Student: Which surface does this binder cover? The target is ATP synthase subunit delta from Beijerinckia indica subsp. indica, and the binder is a 65-residue miniprotein.

Target: MGSVAVEETIVTGMAGRYAQALFSLAKESGTIDQVASDLQRLREIYRESEDLQRFIGSPAFSSEIQVKVLNALLNKVEITGLAANFIKLVAFKRRLFGLPKMIDDFNHLRDVEYGIVRATVTSAAPLKDEQLETLKGVLAAQGGGKSVEIAAKVDPALIGGLIVQLGSRMVDGSLKTKLNAIRTRMKEVG

Starting binder: SADDAEPTPAQQRQDRLDWRLFQAILEADGDDLPPATKVRSFRRRLRLSGLYSKAIMRFLGLDGQ

In silico complex, binder last:
Amino acid sequence: MGSVAVEETIVTGMAGRYAQALFSLAKESGTIDQVASDLQRLREIYRESEDLQRFIGSPAFSSEIQVKVLNALLNKVEITGLAANFIKLVAFKRRLFGLPKMIDDFNHLRDVEYGIVRATVTSAAPLKDEQLETLKGVLAAQGGGKSVEIAAKVDPALIGGLIVQLGSRMVDGSLKTKLNAIRTRMKEVG
Amino acid sequence: SADDAEPTPAQQRQDRLDWRLFQAILEADGDDLPPATKVRSFRRRLRLSGLYSKAIMRFLGLDGQ
Repeated sequence: MGSVAVEETIVTGMAGRYAQALFSLAKESGTIDQVASDLQRLREIYRESEDLQRFIGSPAFSSEIQVKVLNALLNKVEITGLAANFIKLVAFKRRLFGLPKMIDDFNHLRDVEYGIVRATVTSAAPLKDEQLETLKGVLAAQGGGKSVEIAAKVDPALIGGLIVQLGSRMVDGSLKTKLNAIRTRMKEVG
Repeated sequence: SADDAEPTPAQQRQDRLDWRLFQAILEADGDDLPPATKVRSFRRRLRLSGLYSKAIMRFLGLDGQ
């Protein structure tokens, strides 16, 4: 039978250490949500700009040039404060290539701080509201009854499968069994 | 001379955050603060970045070098 794949987000390595440094300071200064918003805005700009993508990905630019370009960009889009200084420091340290992972790790740390179990669920067909509520219940039980946020995706190429990407590090066999029961019920309703 | 002025409370808060961010990033890379000879070059890089504040320069010992 098809299986349920469960994936976990892990805050590790250089990007994790950078994200932890930023998060600790954002928490102390009461700016966690502002920093998260600023980082998301930069990510969106990056996705829309081929020039920025080539710039960030190129080893040919000096850290000084990278910082100058980012300073101008951040001022233009009015990203200031801790997030702006962090981004410029990352460029200064020549770690700009790792910024996407740092943003992911920051957001994971934010979820943990707020007691949010965040999951991305990919299914072959759209989940009905009842199916989503059942899924939230299963995931909340695994996360100790905390708040659950589900980002639902549809991939028609899945052959009866359900993919759950979970920010929690705790995964056990009872979770996979519960998710398979939900998957079976999804086949009944199409 | 303005570099020696007593910072406002808001400047002090920003300077402390900037310094701690800078220090935490160096630690995240496993870096120590550079020796004084390297500090002049490092300080120039930081000044160009727009990350330097008067208080960070003071904490790094760069405000007279």

Tutor: It covers a helical face, where the target's Tyr18, Leu25, Phe86 and Leu89 offer nonpolar surface among charged residues such as Arg17, Glu28 and Lys93. All the structures and outcomes here come from computation, and none is measured.

Student: What does F22L/I25W/A28F do? In the binder's first helix, Phe22 grazes the target's Leu89, Ile25 rests on its Tyr18, Phe86 and Lys93, and Ala28 lies against its Arg17 and Tyr18, with a backbone hydrogen bond to that arginine.

Tutor: It is expected to reduce affinity sharply, and no reliable binding arrangement emerges. The new rings may crowd the interface, but no single replacement can be blamed.

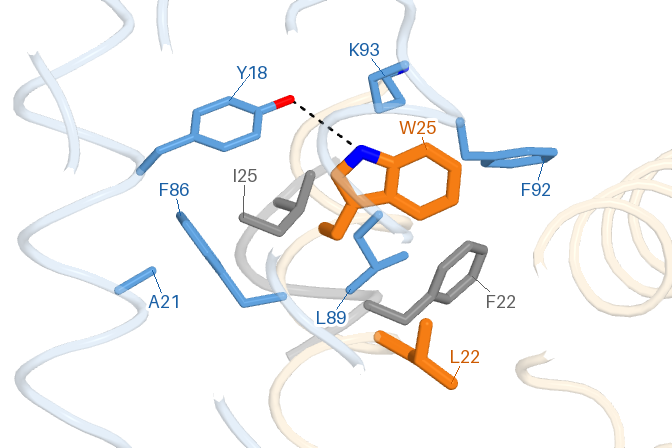
I25W and F22L near the target's Tyr18, Phe86, Leu89 and Lys93, with old side chains gray, new ones orange and target residues blue. Here and below, any dashes link polar atoms that lie close in one sampled model; the text counts only contacts that most of the models share.

Student: And P34D/V39T/S41A? The binder's Pro34 is in a loop, Val39 and Ser41 are in the second helix, and none steadily touches the target.

Tutor: This variant is expected to enhance affinity and becomes the baseline. The new residues make no steady contact either, so any effect is probably indirect. Elsewhere, binder Asp18 packs against target Asn85, and binder Arg45 hydrogen-bonds to the backbone of target Phe92, while nearing the target's like-charged Arg94.

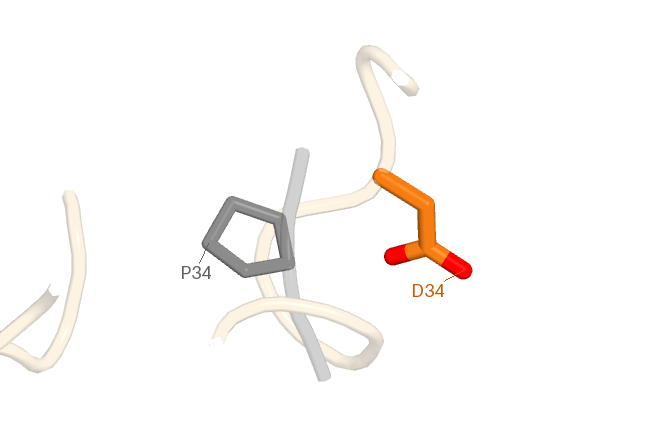
P34D, with the old binder laid onto the new pose and no target residue close enough to draw.

Student: What about A28K/D31E/L51E? Besides Ala28, this changes two binder loop residues: Asp31, which forms a salt bridge with target Lys93, and Leu51, which lies on target Val67, Lys88 and Phe92.

Tutor: A large reduction in affinity is expected, with no dependable pose. Putting charges at two nonpolar contacts could be costly, and the longer glutamate might disturb the salt bridge.

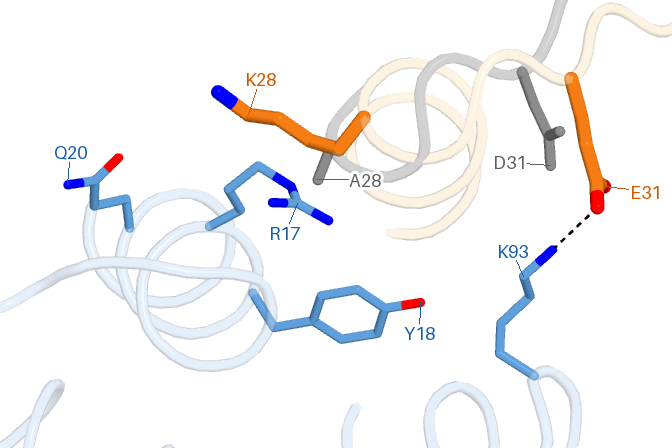
A28K and D31E beside the target's Arg17, Tyr18, Gln20 and Lys93.

Student: How does F22Q/L51Q fare? In this baseline, binder Phe22 packs against target Leu89 and Phe92, and binder Leu51 shares that Phe92.

Tutor: It is expected to reduce affinity greatly, and the binder's placement becomes uncertain. Glutamine's amide needs hydrogen-bond partners, so it probably covers this oily patch poorly, though either replacement could be responsible.

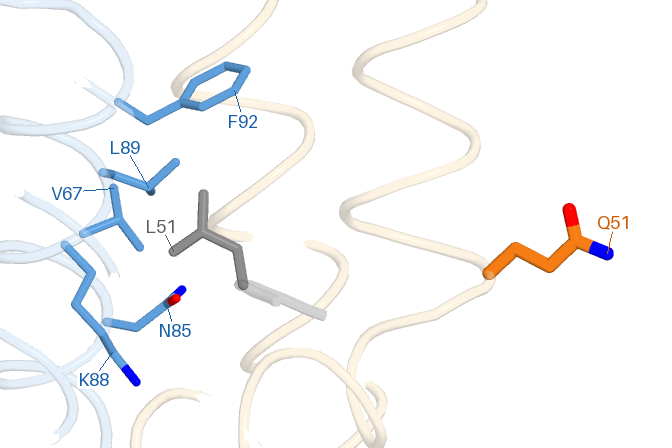
L51Q, laid onto the baseline's pose, near the target's Val67, Asn85, Lys88, Leu89 and Phe92.

Student: What happens with L17D? The binder's Leu17, in the first helix, leans on the target's Leu25.

Tutor: That is expected to reduce affinity. The aspartate has no steady contact, and binder Asp18 stops packing against target Asn85. A short, charged side chain likely cannot cover a leucine as another nonpolar one does.

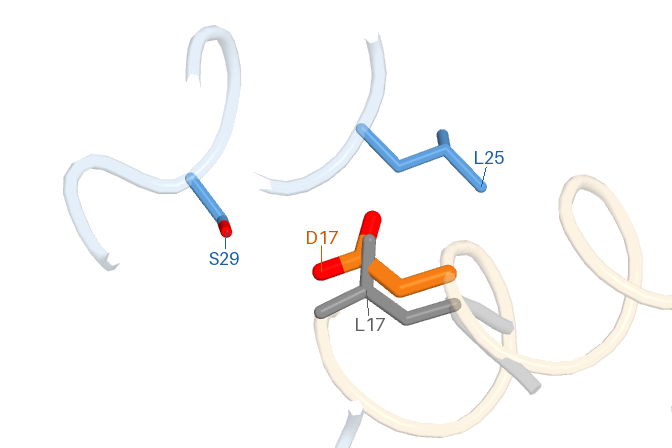
L17D near the target's Leu25 and Ser29.

Student: And L21I/L26E/A28Q? Binder Leu21 nestles among the target's Leu22, Leu25, Leu82, Phe86 and Leu89. Binder Leu26 brushes target Lys93, and Ala28 sits against target Arg17 and Tyr18.

Tutor: Affinity is expected to fall steeply, and no convincing complex forms. Isoleucine branches nearer the backbone and may fit that hollow badly, but the two polar replacements could matter as much.

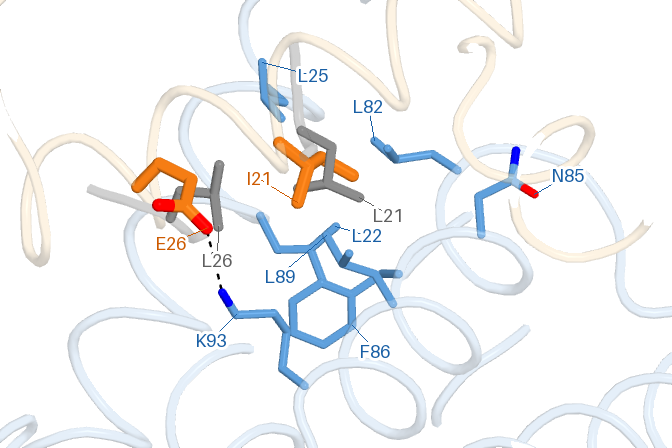
L21I and L26E with the target's Leu22, Leu25, Leu82, Asn85, Phe86, Leu89 and Lys93.

Student: What does A28S do alone, at that same contact with the target's Arg17 and Tyr18?

Tutor: It is expected to reduce affinity drastically, leaving no trustworthy pose. Here the cause is isolated to one added hydroxyl. Perhaps it is shielded from water without finding a partner, or serine's weaker helix preference unsettles the backbone hydrogen bond.

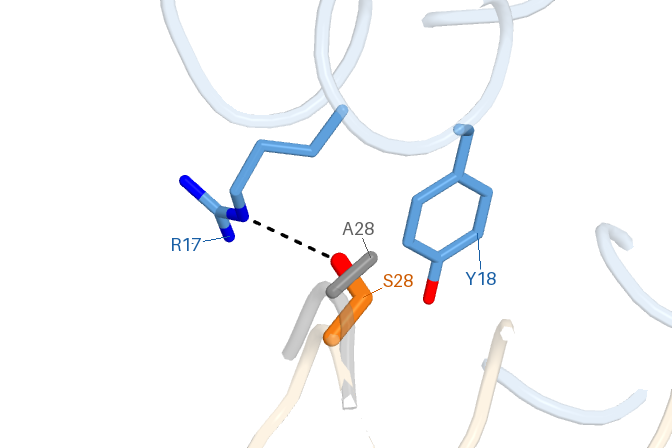
A28S next to the target's Arg17 and Tyr18.

Student: What about D18L/R20K/L60F? Binder Asp18 touches target Asn85. Binder Arg20 lies on target Leu25 and pairs with target Glu28, while Leu60, in the binder's third helix, has no steady contact.

Tutor: This variant is expected to reduce affinity substantially. The new Leu18 and Lys20 keep those contacts, and Phe60 gains none. Further away, binder Arg45 loses a salt bridge to target Glu64 and its proximity to target Arg94, and binder Ser49 leaves target Phe92. The second helix may shift, but the contacts don't reveal which replacement matters.

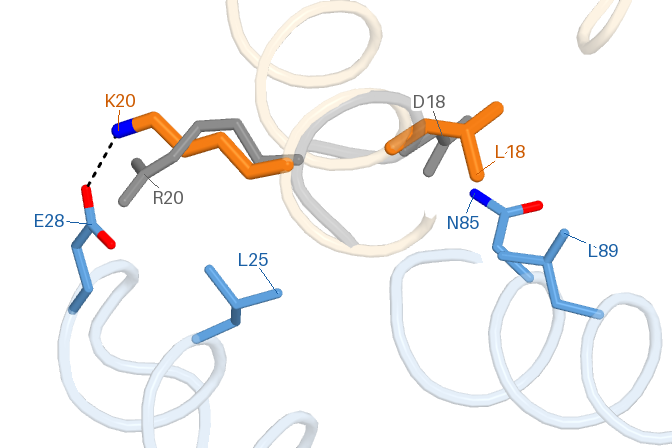
R20K and D18L with the target's Leu25, Glu28, Asn85 and Leu89.

Student: And D18H/D29S/L51Q? Alongside Asp18 and Leu51, this changes binder Asp29, which hydrogen-bonds to target Tyr18 and forms salt bridges with target Lys93 and Arg95.

Tutor: It is expected to reduce affinity markedly, with no settled pose. Serine cannot supply the negative charge that complements this basic patch, a plausible cost. However, L51Q also appears in an earlier variant that fares poorly, so the cause stays open.

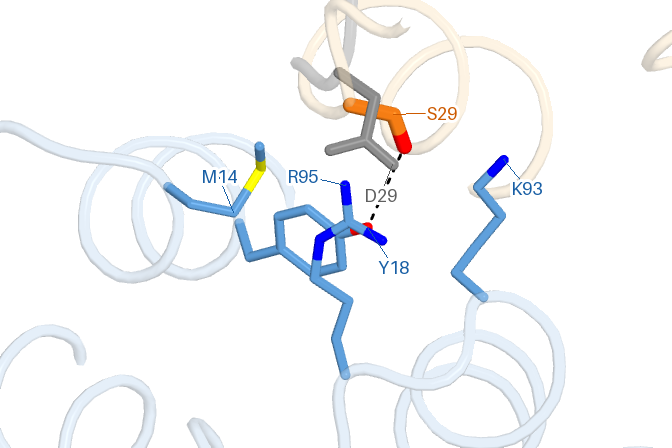
D29S near the target's Met14, Tyr18, Lys93 and Arg95.

Student: How does D15R/D18L fare? Both sit in the binder's first helix, where Asp15 has no steady contact and Asp18 meets target Asn85.

Tutor: The pair is expected to enhance affinity and is carried into the baseline. Arg15 makes no steady contact, and Leu18 still packs against target Asn85. Binder Ile25 gains target Leu89, and binder Arg44 reaches target Glu64 and Phe92. Meanwhile, the binder's Leu21, Phe42 and Arg45 lose the target's Leu82, Phe92 and Ser63, respectively. Leucine may pack better and stabilize the helix, but D18L also belongs to a poorly faring variant, and neither replacement is tested alone.

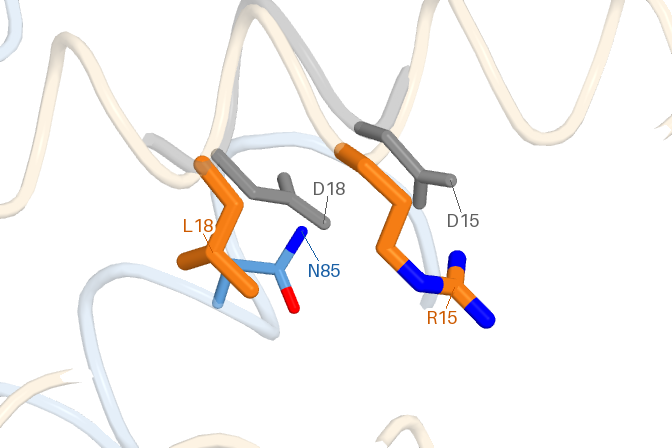
D18L and D15R, with the target's Asn85.

Student: What does L48E do? Leu48, in the binder's second helix, packs against the target's Glu64, Val67 and Phe92.

Tutor: It is expected to reduce affinity severely, and no credible pose remains. Glutamate would put a negative charge against nonpolar side chains and beside the target's own Glu64, so both burial and repulsion probably count against it.

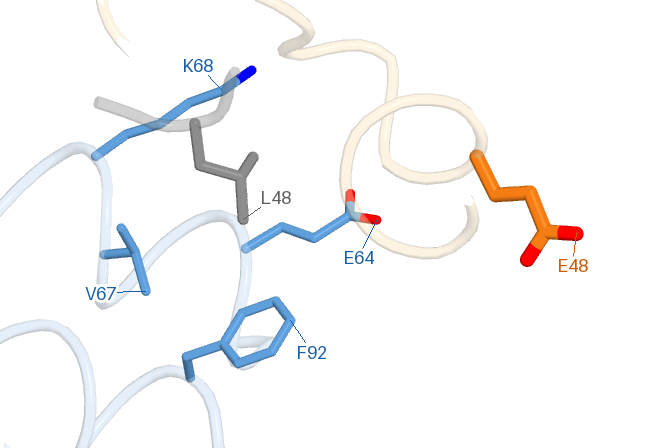
L48E, laid onto the baseline's pose, by the target's Glu64, Val67, Lys68 and Phe92.

Student: And R45F, in the same helix? Binder Arg45 now hydrogen-bonds to the backbone of target Asn85, rests on target Phe92 and lies near target Lys88.

Tutor: This replacement is expected to enhance affinity, giving a new baseline. Phe45 packs against the target's Lys88, Leu89 and Phe92. Binder Leu21 regains target Leu82, binder Leu26 meets target Lys93, and binder Ser49 forms a backbone hydrogen bond with target Asn71. Removing a positive charge near lysine and adding nonpolar packing apparently outweigh the lost hydrogen bond.

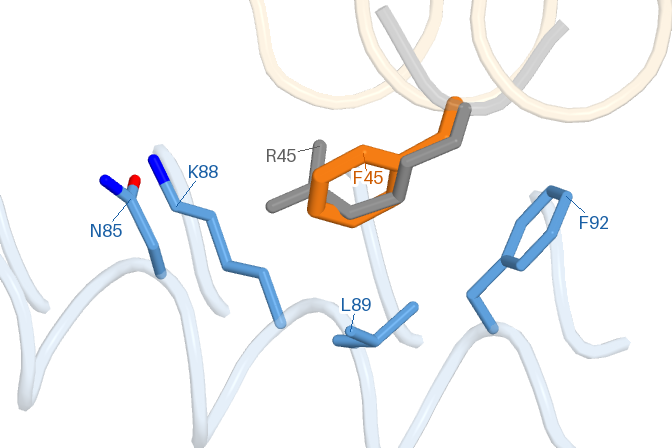
R45F among the target's Asn85, Lys88, Leu89 and Phe92.

Student: What about F22M, where the binder's ring covers target Leu89 and Phe92?

Tutor: Affinity is expected to stay about the same, so the baseline stands. Methionine keeps both contacts, although binder Ser49 stops packing against target Lys88. Nonpolar bulk seems to matter more here than aromaticity.

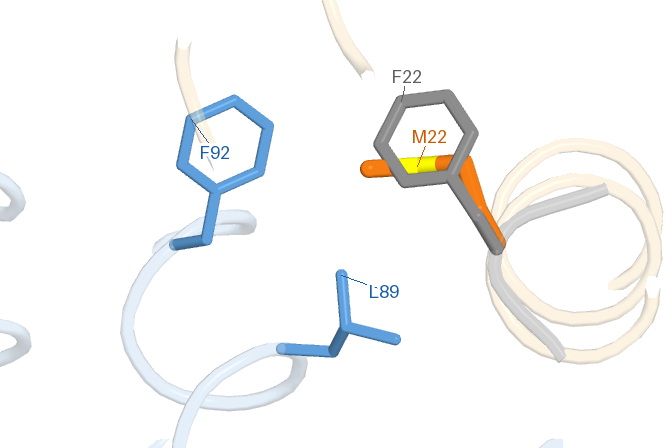
F22M against the target's Leu89 and Phe92.

Student: And L18V, at the binder's contact with target Asn85?

Tutor: It is expected to leave affinity essentially unchanged, and Leu18 stays. Valine reaches the same asparagine, suggesting that leucine's extra length adds little.

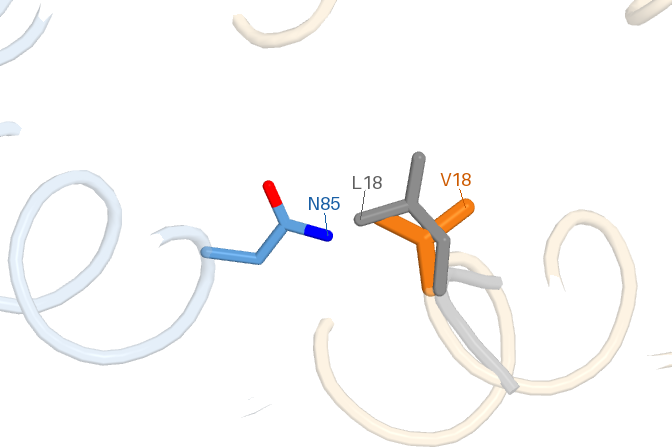
L18V beside the target's Asn85.

Student: What happens with I25L? Binder Ile25 lies on the target's Tyr18, Phe86 and Leu89.

Tutor: No real change in affinity is expected, so Ile25 remains. Leucine keeps those partners, while binder Leu21 loses target Leu82. This spot appears to accept either branching pattern.

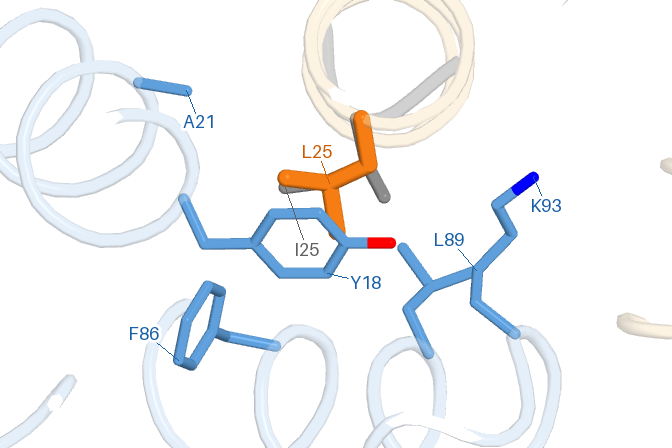
I25L with the target's Tyr18, Ala21, Phe86, Leu89 and Lys93.

Student: And L17F/A28L? Binder Leu17 touches target Leu25 and Leu82, and binder Ala28 still holds target Arg17 and Tyr18.

Tutor: Together they are expected to reduce affinity. Phe17 trades target Leu82 for Glu28 and Ser29, keeping Leu25. Leu28 touches only target Arg17, without the hydrogen bond. Binder Ile25 gains target Lys93, but binder Arg20 loses target Leu25, and binder Leu21 loses target Leu82 and Asn85. One or both bulkier side chains may nudge the helix out of place.

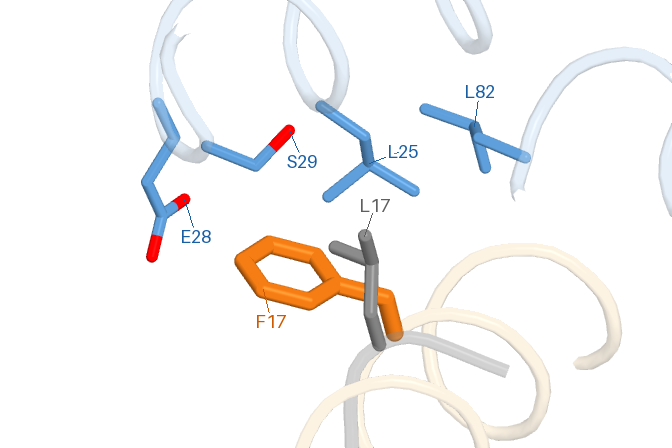
L17F near the target's Leu25, Glu28, Ser29 and Leu82.

Student: Which design comes out best overall?

Tutor: The one carrying D15R/D18L/P34D/V39T/S41A/R45F. Its interface is confidently predicted, and it is expected to enhance affinity greatly over the start.

Final binder: SADDAEPTPAQQRQRRLLWRLFQAILEADGDDLDPATKTRAFRRFLRLSGLYSKAIMRFLGLDGQ

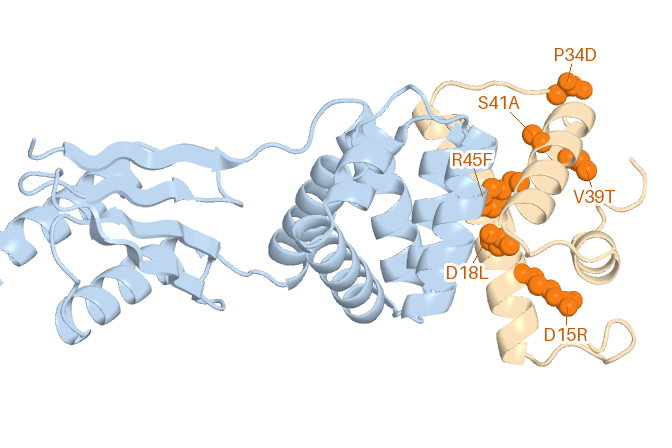
The whole final complex, with the target pale blue, the binder pale orange and side chains that differ from the start as orange spheres.

Student: So what does this target want from a binder?

Tutor: The predictions favor nonpolar side chains at binder positions 17, 21, 22 and 25, covering the target's Tyr18, Leu25, Leu82, Phe86 and Leu89. Methionine also serves at 22, leucine at 25, and either leucine or valine at 18. On the second helix, they favor Phe45 and Leu48 around target Phe92.

Around that core, the best design keeps small Ala28 against target Arg17 and Tyr18, Asp29 and Asp31 facing the target's basic patch at Lys93 and Arg95, and Arg20 paired with target Glu28, although those charged binder residues are never changed singly.

The clearest things to avoid are acidic residues at binder positions 17 and 48, and serine at 28. Larger residues at 28 and polar ones at 22 or 51 also look unfavorable, but that evidence comes only from combined replacements.